Q: The target is S-adenosylmethionine decarboxylase proenzyme from Pseudonocardia: MHVLADVTDVADPACFDPAFLVDAFHDALREAGTTVRRTLVEEFTPHGTSVMVVLAESHASLHTWPERRTMLIDAFTCGPVSPLPVVEKFAAKLGDCRVEVTRVDRGSGGPEH

The starting antibody Fv, numbered sequentially along each chain, is: VH: QVQLQESGPGLVKPSETLSLTCTVSGFSVRDGGWHWVRQAPGKGLEWLGVIYPNSRSKYNTPFTSRLTISVDTSKNQFSLKLSSVTAADTAVYYCARASELYTSHWGQGTLVTVSS VL: EIVLTQSPDFQSVTPKEKVTITCRASQSVGNLLHWYQQKPDQSPKLLIKHIDELVSGIPSRFSGSGSGTDFTLTINSLEAEDAATYYCQQNQSGLSTFGQGTKLEIK

The two are predicted to dock like this:
Amino acid sequence: MHVLADVTDVADPACFDPAFLVDAFHDALREAGTTVRRTLVEEFTPHGTSVMVVLAESHASLHTWPERRTMLIDAFTCGPVSPLPVVEKFAAKLGDCRVEVTRVDRGSGGPEH
Amino acid sequence: QVQLQESGPGLVKPSETLSLTCTVSGFSVRDGGWHWVRQAPGKGLEWLGVIYPNSRSKYNTPFTSRLTISVDTSKNQFSLKLSSVTAADTAVYYCARASELYTSHWGQGTLVTVSS
Amino acid sequence: EIVLTQSPDFQSVTPKEKVTITCRASQSVGNLLHWYQQKPDQSPKLLIKHIDELVSGIPSRFSGSGSGTDFTLTINSLEAEDAATYYCQQNQSGLSTFGQGTKLEIK
């Protein structure tokens, strides 16, 4: 399953601090039952942070646009662990914000396809 | 250049509250994770907790009932309060900064002795 | 809680020799494993971040390796100034922990 999330109207601009973002995203991934294998962080000038996480279950990423009060999340898992809780658990750490989630089922053609 | 300096009383009586302040220069407390770490004489490093610019904090499990970390952005400082101290809380206390998930900058450390 | 166990606790070493220090985590920490050097009466100093990323200004004789639960700090040609206590640190669960330390002394 692949989950795409648009987190908008993030009220507190301090939530865009890279140290907080990385820690909060890892907490959400752990609480959702995923296993983090590697994290890459890139800070952009003048603004924004990308966090790319390799999971035992596949991957997750977080990208931010502080000037638009926006964060974009994708999370993909291949096994029994659902990526859906990652978004909820991460957003709960931000306070006031709006979240829109899109679910994409992948590999639905089964082994023959 | 980022510099961190701990300040506070060097002697605290048992059962009282240990209170320390870290003054940050060359960097804003609005940027990074702000940590406290301690080291008992002759012992290893013990992580106490962190506070982020949005005022979220985490504390090491043994300290969740006694520890408060706070930030004062107007003074560019962050602080530690540890209540109900005993002799076991005697240590050198370090403030530190992490920009991601590793501690890149450390204060000089301040010895706090808990004694009657 | 993730426990980090370092080995050895203490080692007496000769200059120019290769030294290895190990850190074993009680559960997987991914690449969130870092190494610090602490000389007597000084603050800790970051040497290596994310298992194997050498920090700017740290001599190239220091290197890190490992994965999952087993990690190693290597000093390929020990210098007298490397006499210090070395700590590993993990940050996987948002609750950081340090290993107990490895003290290196020069013979």

A: All structures and binding outcomes here are computed predictions, not measurements.

Q: Heavy-chain Gly32 in CDR-H1 makes a backbone hydrogen bond to target Asp17, and Pro53 in CDR-H2 rests against the same aspartate. What do G32Y and P53N do?

A: The mutant scores far below the starting design, which remains the reference. No reliable pose emerges. Disruption around Asp17 is plausible, but either substitution could be responsible.

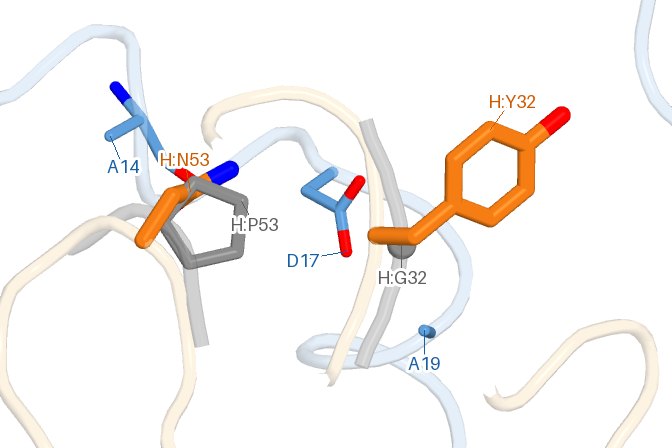
Heavy-chain P53N and G32Y overlaid on the reference pose, with old side chains gray, new ones orange, and target Ala14, Asp17 and Ala19 blue. Each close-up shows one of several predicted models, with close polar atoms joined by dashes; the description keeps to bonds found in a majority of the models.

Q: What about heavy-chain N54V with light-chain G30W and N31Q? Asn54 in CDR-H2 contacts target Ala14 and Phe20. In CDR-L1, Gly30 grazes target Val36 and Arg37, while Asn31 meets target Arg38 and hydrogen-bonds to the Thr39 backbone.

A: Predicted binding is far weaker, with no dependable pose. Losing the short asparagine amides or adding a bulky tryptophan may spoil the fit.

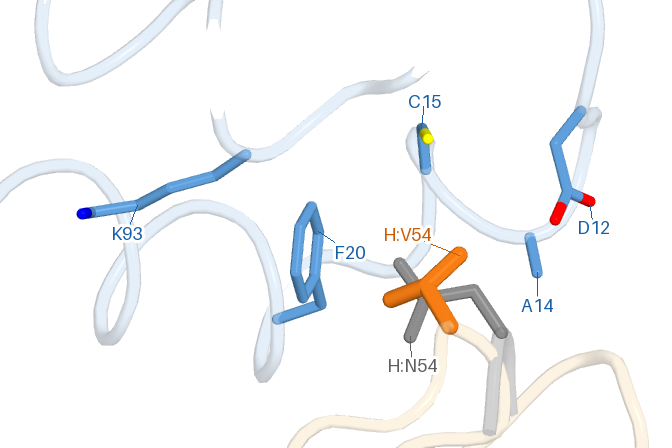
Heavy-chain N54V with target Ala14, Cys15 and Phe20.

Q: Heavy-chain Ser99 in CDR-H3 bonds backbone to backbone with target Ala19. How does S99M fare with light-chain G30Y?

A: It scores about level with the reference, which stays. Tyr30 lies against target Thr35, Val36 and Arg37, but Met99 only skims the surface, and the hydrogen bonds to target Ala19 and Thr39 disappear. Gains and losses may cancel.

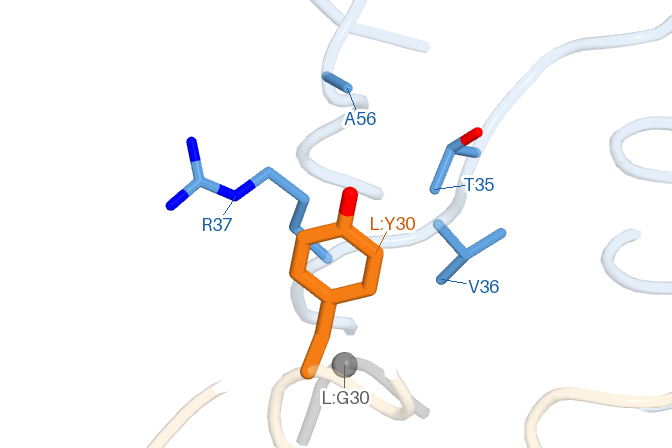
Light-chain G30Y with target Thr35, Val36 and Arg37.

Q: Heavy-chain Tyr52 in CDR-H2 covers target Ala19, Phe20 and Asp23, hydrogen-bonding to the last. What if Y52A accompanies light-chain N31E, beside target Arg38?

A: This is a far poorer predicted binder that cannot be placed reliably. Alanine offers neither ring nor hydroxyl, a likely cost, though the glutamate may contribute.

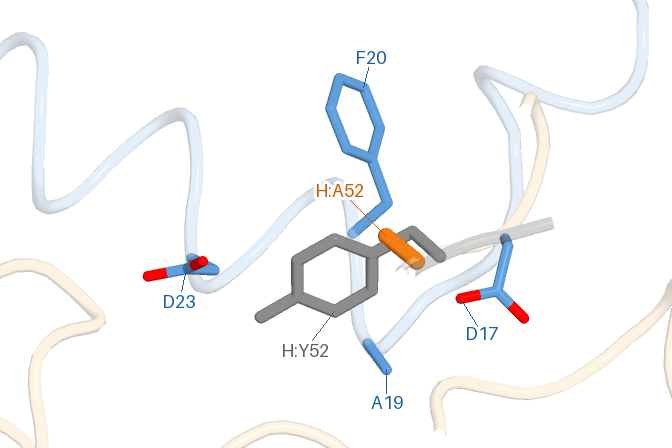
Heavy-chain Y52A overlaid on the reference pose, with target Ala19, Phe20 and Asp23.

Q: And heavy-chain R56F with light-chain S93Y? Arg56 in CDR-H2 lies against target Phe20 and Lys93, while Ser93 in CDR-L3 brushes target Asp27 and Arg30.

A: The pair scores above the reference and is carried forward. Phe56 keeps both contacts, and may benefit from carrying no positive charge beside the lysine. Tyr93 rests on target Arg30 and hydrogen-bonds to it through its own backbone. Either could explain the gain.

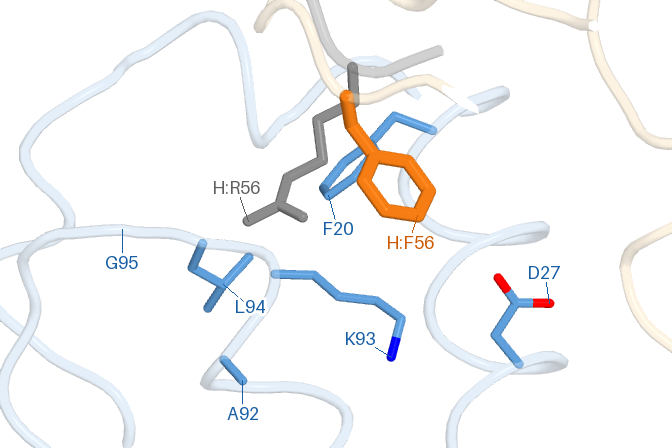
Heavy-chain R56F with target Phe20, Asp27 and Lys93.

Q: Heavy-chain Lys58 in CDR-H2 forms salt bridges with target Asp23 and Asp27. What follows from K58G plus heavy-chain S99D, at the backbone contact with target Ala19?

A: The mutant falls far below the reference, without a convincing pose. Removing a positive charge and adding a negative one probably suits this acidic surface badly.

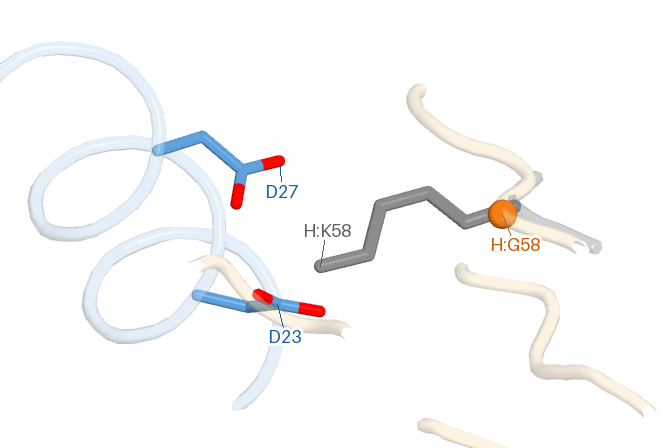
Heavy-chain K58G overlaid on the reference pose, with target Asp23 and Asp27.

Q: Suppose heavy-chain F56R restores arginine beside target Phe20 and Lys93, while light-chain Y93G replaces the tyrosine on target Arg30?

A: It is predicted to bind far more weakly, and its placement is uncertain. Only Gly93 distinguishes it from the starting design, so glycine seems unfavorable in that setting, perhaps because it loosens CDR-L3.

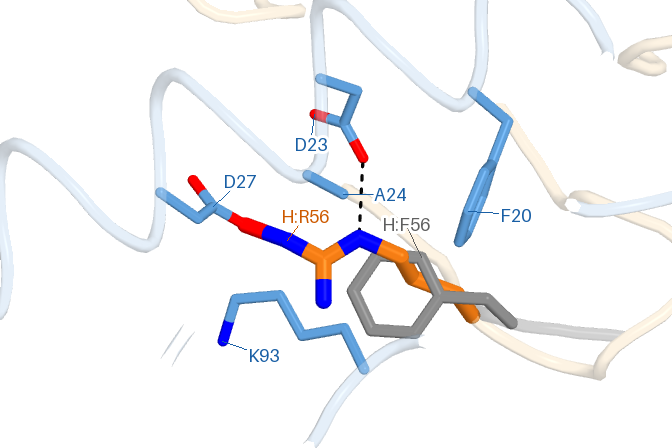
Heavy-chain F56R with target Phe20, Asp27 and Lys93.

Q: What if heavy-chain F56R and light-chain Y93G come with heavy-chain N54R? Asn54 currently touches target Ala14, Cys15 and Phe20.

A: That also scores far below the reference, with no trustworthy pose. Arg54 fails to rescue the pair, and its own effect is unclear.

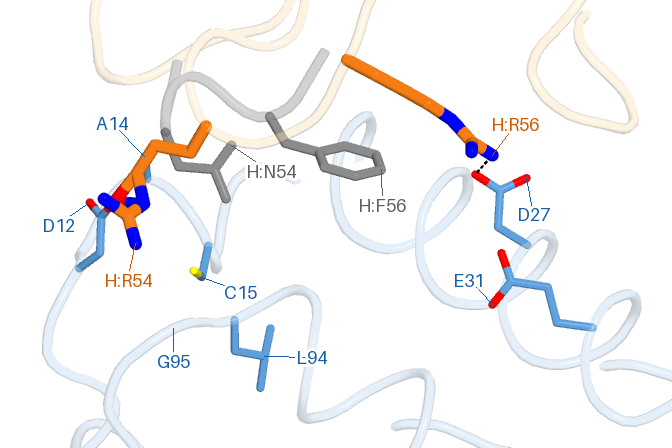
Heavy-chain N54R and F56R with target Ala14, Cys15 and Asp27.

Q: In heavy-chain CDR-H3, Glu100 grazes target Ala19 and Val41, and Leu101 sits on target Val22 and Asp23. How do E100F and L101R fare with heavy-chain F56Q, beside target Phe20 and Lys93?

A: Predicted binding is essentially unchanged, and the reference stays. Phe100 meets target Pro18, Val41 and Glu43, while Gln56 retains Phe20 and hydrogen-bonds to the Lys93 backbone. Arg101 finds no lasting contact, which may offset the added packing.

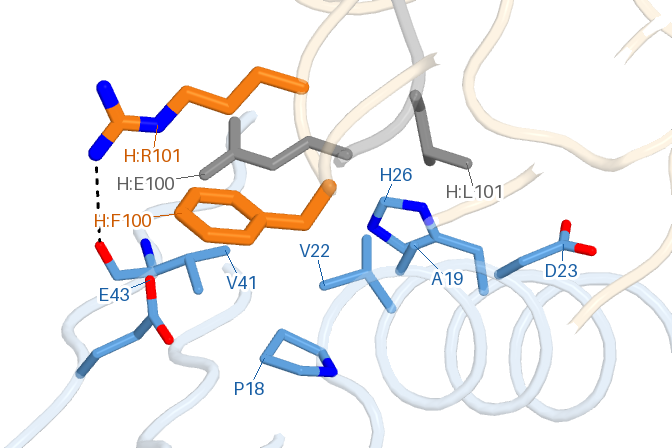
Heavy-chain L101R and E100F with target Pro18, Val22, Asp23 and Val41.

Q: What about light-chain N31E and G94V? Asn31 engages target Arg38 and Thr39, and Gly94 in CDR-L3 lightly contacts target Asp23 and Asp27.

A: The result is a poorer predicted binder, in a different pose. Glu31 now engages target Val101, Thr102 and Arg103, forming a salt bridge with the arginine, while Val94 brushes target Asp96 and Cys97. These contacts apparently cannot make up for the original arrangement.

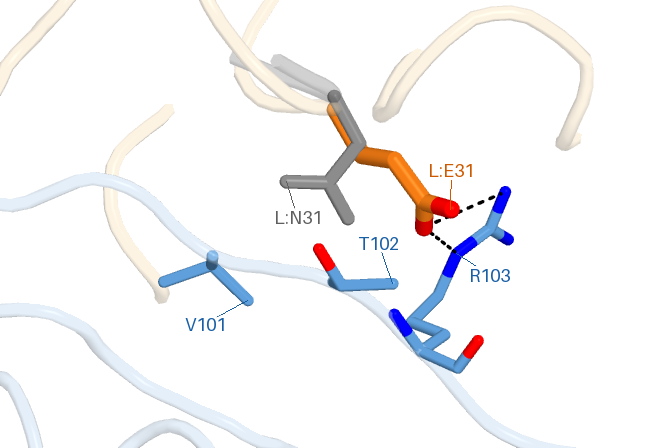
Light-chain N31E with target Val101, Thr102 and Arg103, the reference binder overlaid on the mutant's pose.

Q: And heavy-chain P53K with light-chain G94R, replacing the proline on target Asp17 and the glycine near target Asp23 and Asp27?

A: Together they score far below the reference. Lys53 rests on target Ala14, Arg94 only skims target Asp27 and Arg30, and heavy-chain Asn54 loses target Cys15. Neither new charge gains a salt bridge, though the contacts hardly explain so large a drop.

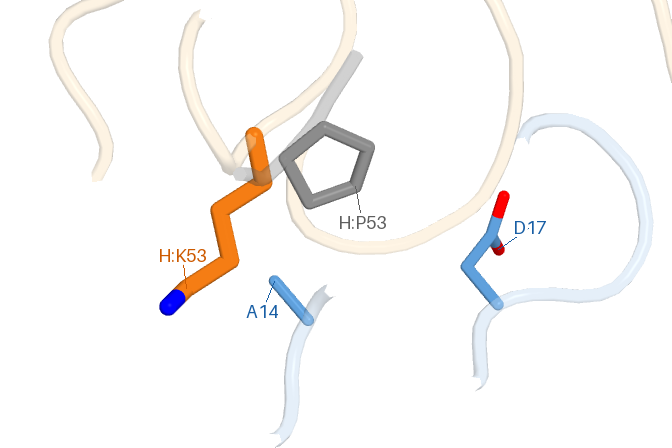
Heavy-chain P53K with target Ala14 and Asp17.

Q: Heavy-chain Tyr52 and Asn54 both touch target Phe20, and light-chain Leu32 in CDR-L1 leans on target His26. What do Y52M, N54Y and L32N do?

A: Modelled binding is much weaker, with no reliable pose to inspect. All three replace packing residues, so the fit may suffer in several places.

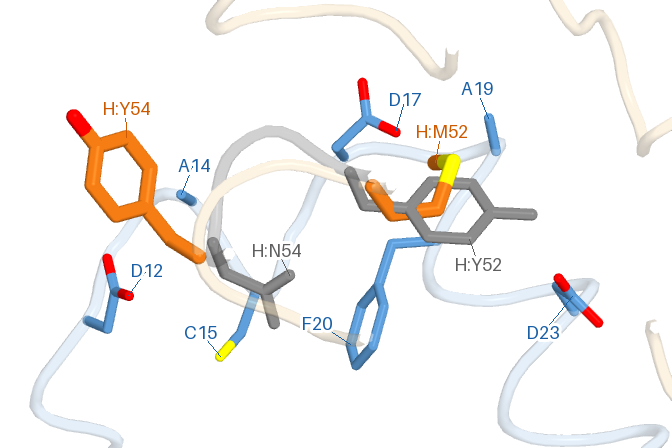
Heavy-chain N54Y and Y52M overlaid on the reference pose, with target Ala14, Phe20 and Asp23.

Q: Heavy-chain Asp31 in CDR-H1 sits near the like charge of target Asp17. How does D31F fare with heavy-chain F56Y, at the contact with target Phe20 and Lys93?

A: This mutant is predicted to bind more tightly and becomes the reference. Tyr56 keeps those contacts, adds target Ala24 and hydrogen-bonds to target Asp27. Phe31 just grazes Asp17, which heavy-chain Pro53 no longer rests against. Both the new hydroxyl and reduced charge repulsion may help.

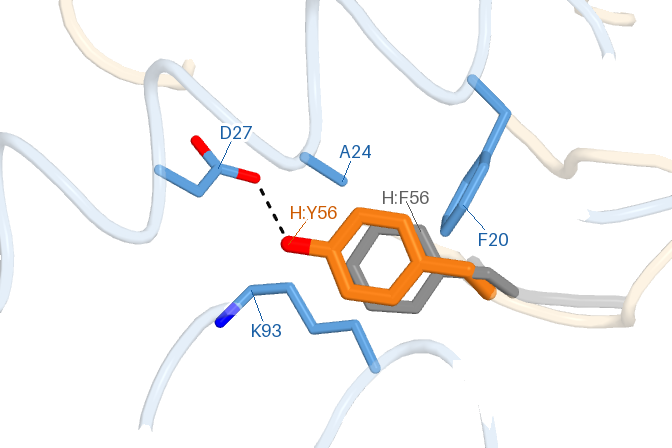
Heavy-chain F56Y with target Phe20, Ala24, Asp27 and Lys93.

Q: Heavy-chain Val50 in CDR-H2 scarcely reaches target Asp23, and light-chain Tyr93 now hydrogen-bonds to the backbone of target Val36. What about V50K with Y93D?

A: It scores below the reference. Lys50 forms a salt bridge with Asp23, but heavy-chain Lys58 loses its own there, suggesting competition for one partner. Asp93 trades the Val36 bond for a backbone hydrogen bond to target Arg30.

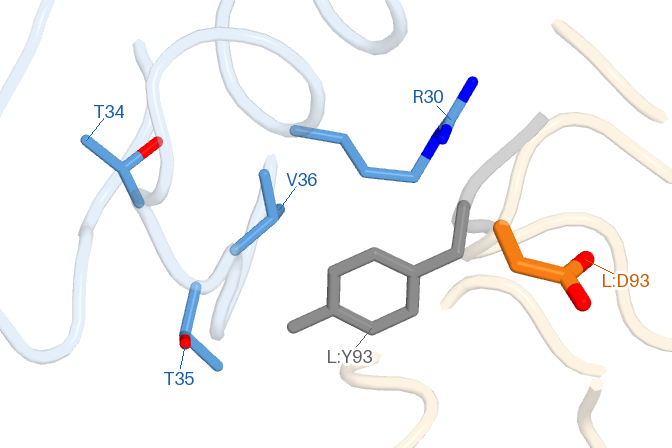
Light-chain Y93D with target Arg30 and Val36.

Q: What if that tyrosine is replaced through light-chain Y93S, alongside heavy-chain F31K at the glancing contact with target Asp17?

A: That makes a better predicted binder, the new reference. Ser93 makes a backbone hydrogen bond to target Arg30, and heavy-chain Pro53 regains Asp17. Lys31 only brushes that aspartate, so longer-range attraction is a possible reason, but its effect is not isolated.

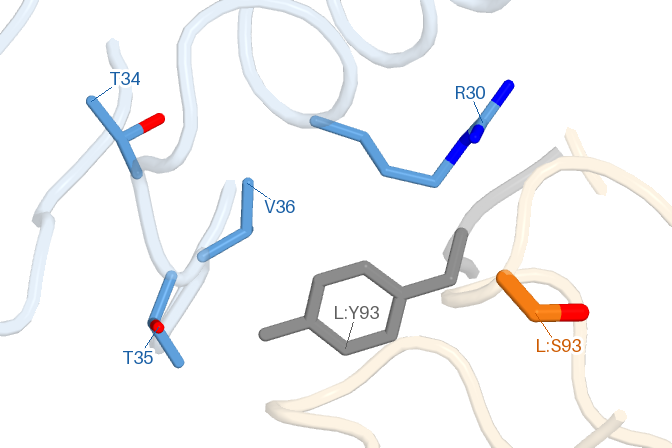
Light-chain Y93S with target Arg30 and Val36.

Q: How about heavy-chain P53G and E100I with light-chain G30V? Pro53 rests on target Asp17, Glu100 lies near negatively charged target Glu43, and Gly30 grazes target Val36 and Arg37.

A: The mutant scores above the reference and replaces it. Ile100 nestles against target Pro18, Val22 and Val41, Val30 meets target Arg37 and Arg38, and Gly53 skims target Ala14. The backbone hydrogen bond to target Arg30 passes from light-chain Ser93 to Gln92. Added nonpolar packing and less repulsion probably help, though no single substitution can be credited.

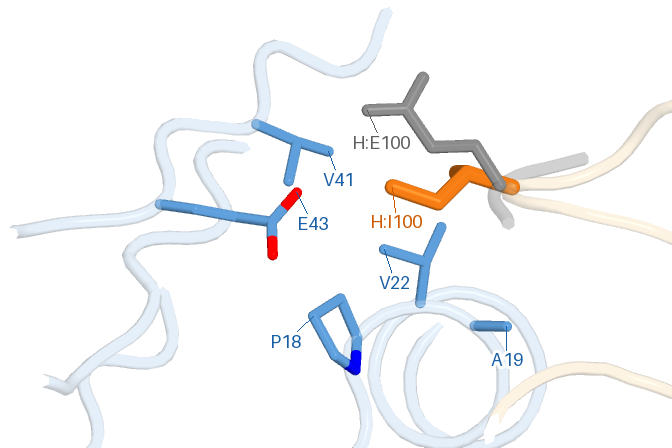
Heavy-chain E100I with target Pro18, Val22, Val41 and Glu43.

Q: What do heavy-chain K31Q and Y52V do? Lys31 brushes target Asp17, and Tyr52 still covers target Ala19, Phe20 and Asp23.

A: Predicted binding is far weaker. The pose shifts, putting Gln31 on target Val36 and Val52 on target Val22, while heavy-chain Asn54 loses target Ala14, Cys15 and Phe20. Every mutant replacing Tyr52 fares badly, suggesting an anchoring role, although none changes it alone.

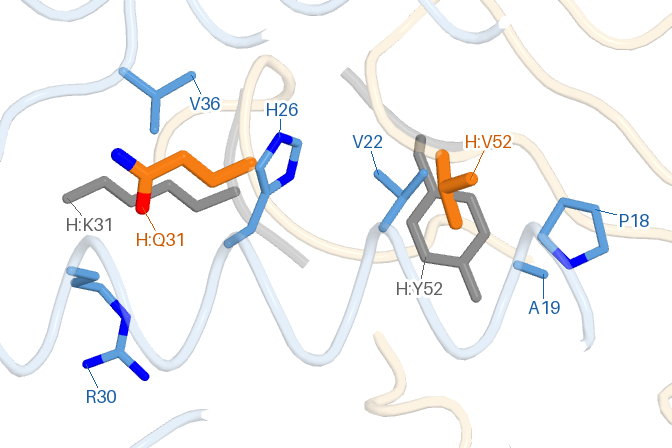
Heavy-chain Y52V and K31Q with target Val22 and Val36, the reference binder overlaid on the mutant's pose.

Q: Which design is best overall?

A: The one carrying heavy-chain D31K, P53G, R56Y and E100I plus light-chain G30V. It scores far above the start, with a confidently predicted interface: VH: QVQLQESGPGLVKPSETLSLTCTVSGFSVRKGGWHWVRQAPGKGLEWLGVIYGNSYSKYNTPFTSRLTISVDTSKNQFSLKLSSVTAADTAVYYCARASILYTSHWGQGTLVTVSS VL: EIVLTQSPDFQSVTPKEKVTITCRASQSVVNLLHWYQQKPDQSPKLLIKHIDELVSGIPSRFSGSGSGTDFTLTINSLEAEDAATYYCQQNQSGLSTFGQGTKLEIK

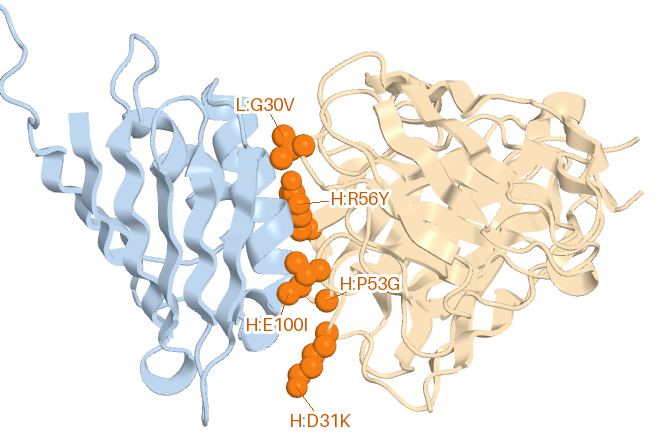
The final complex, with the target pale blue, the binder pale orange and side chains that differ from the start as orange spheres.

Q: What does this target want from a binder?

A: The predictions favor heavy-chain CDR-H2 against the target helix bearing Phe20, Asp23 and Asp27. Tyrosines at 52 and 56 supply packing and hydrogen bonds, compact Asn54 fits beside Phe20, and Lys58 pairs with both aspartates. They also favor nonpolar heavy-chain Ile100 and Leu101 around target Val22, and heavy-chain Lys31 and Gly32 near target Asp17. Light-chain Val30 and Asn31 cover target Arg37 and Arg38, while light-chain Gln92 hydrogen-bonds to target Arg30 and Val36.

Because the substitutions come in groups, individual preferences remain inferences. The predictions argue against removing heavy-chain Tyr52, Asn54 or Lys58, leaving acidic side chains beside target Asp17 or Glu43, and introducing light-chain Glu31 or Gly93.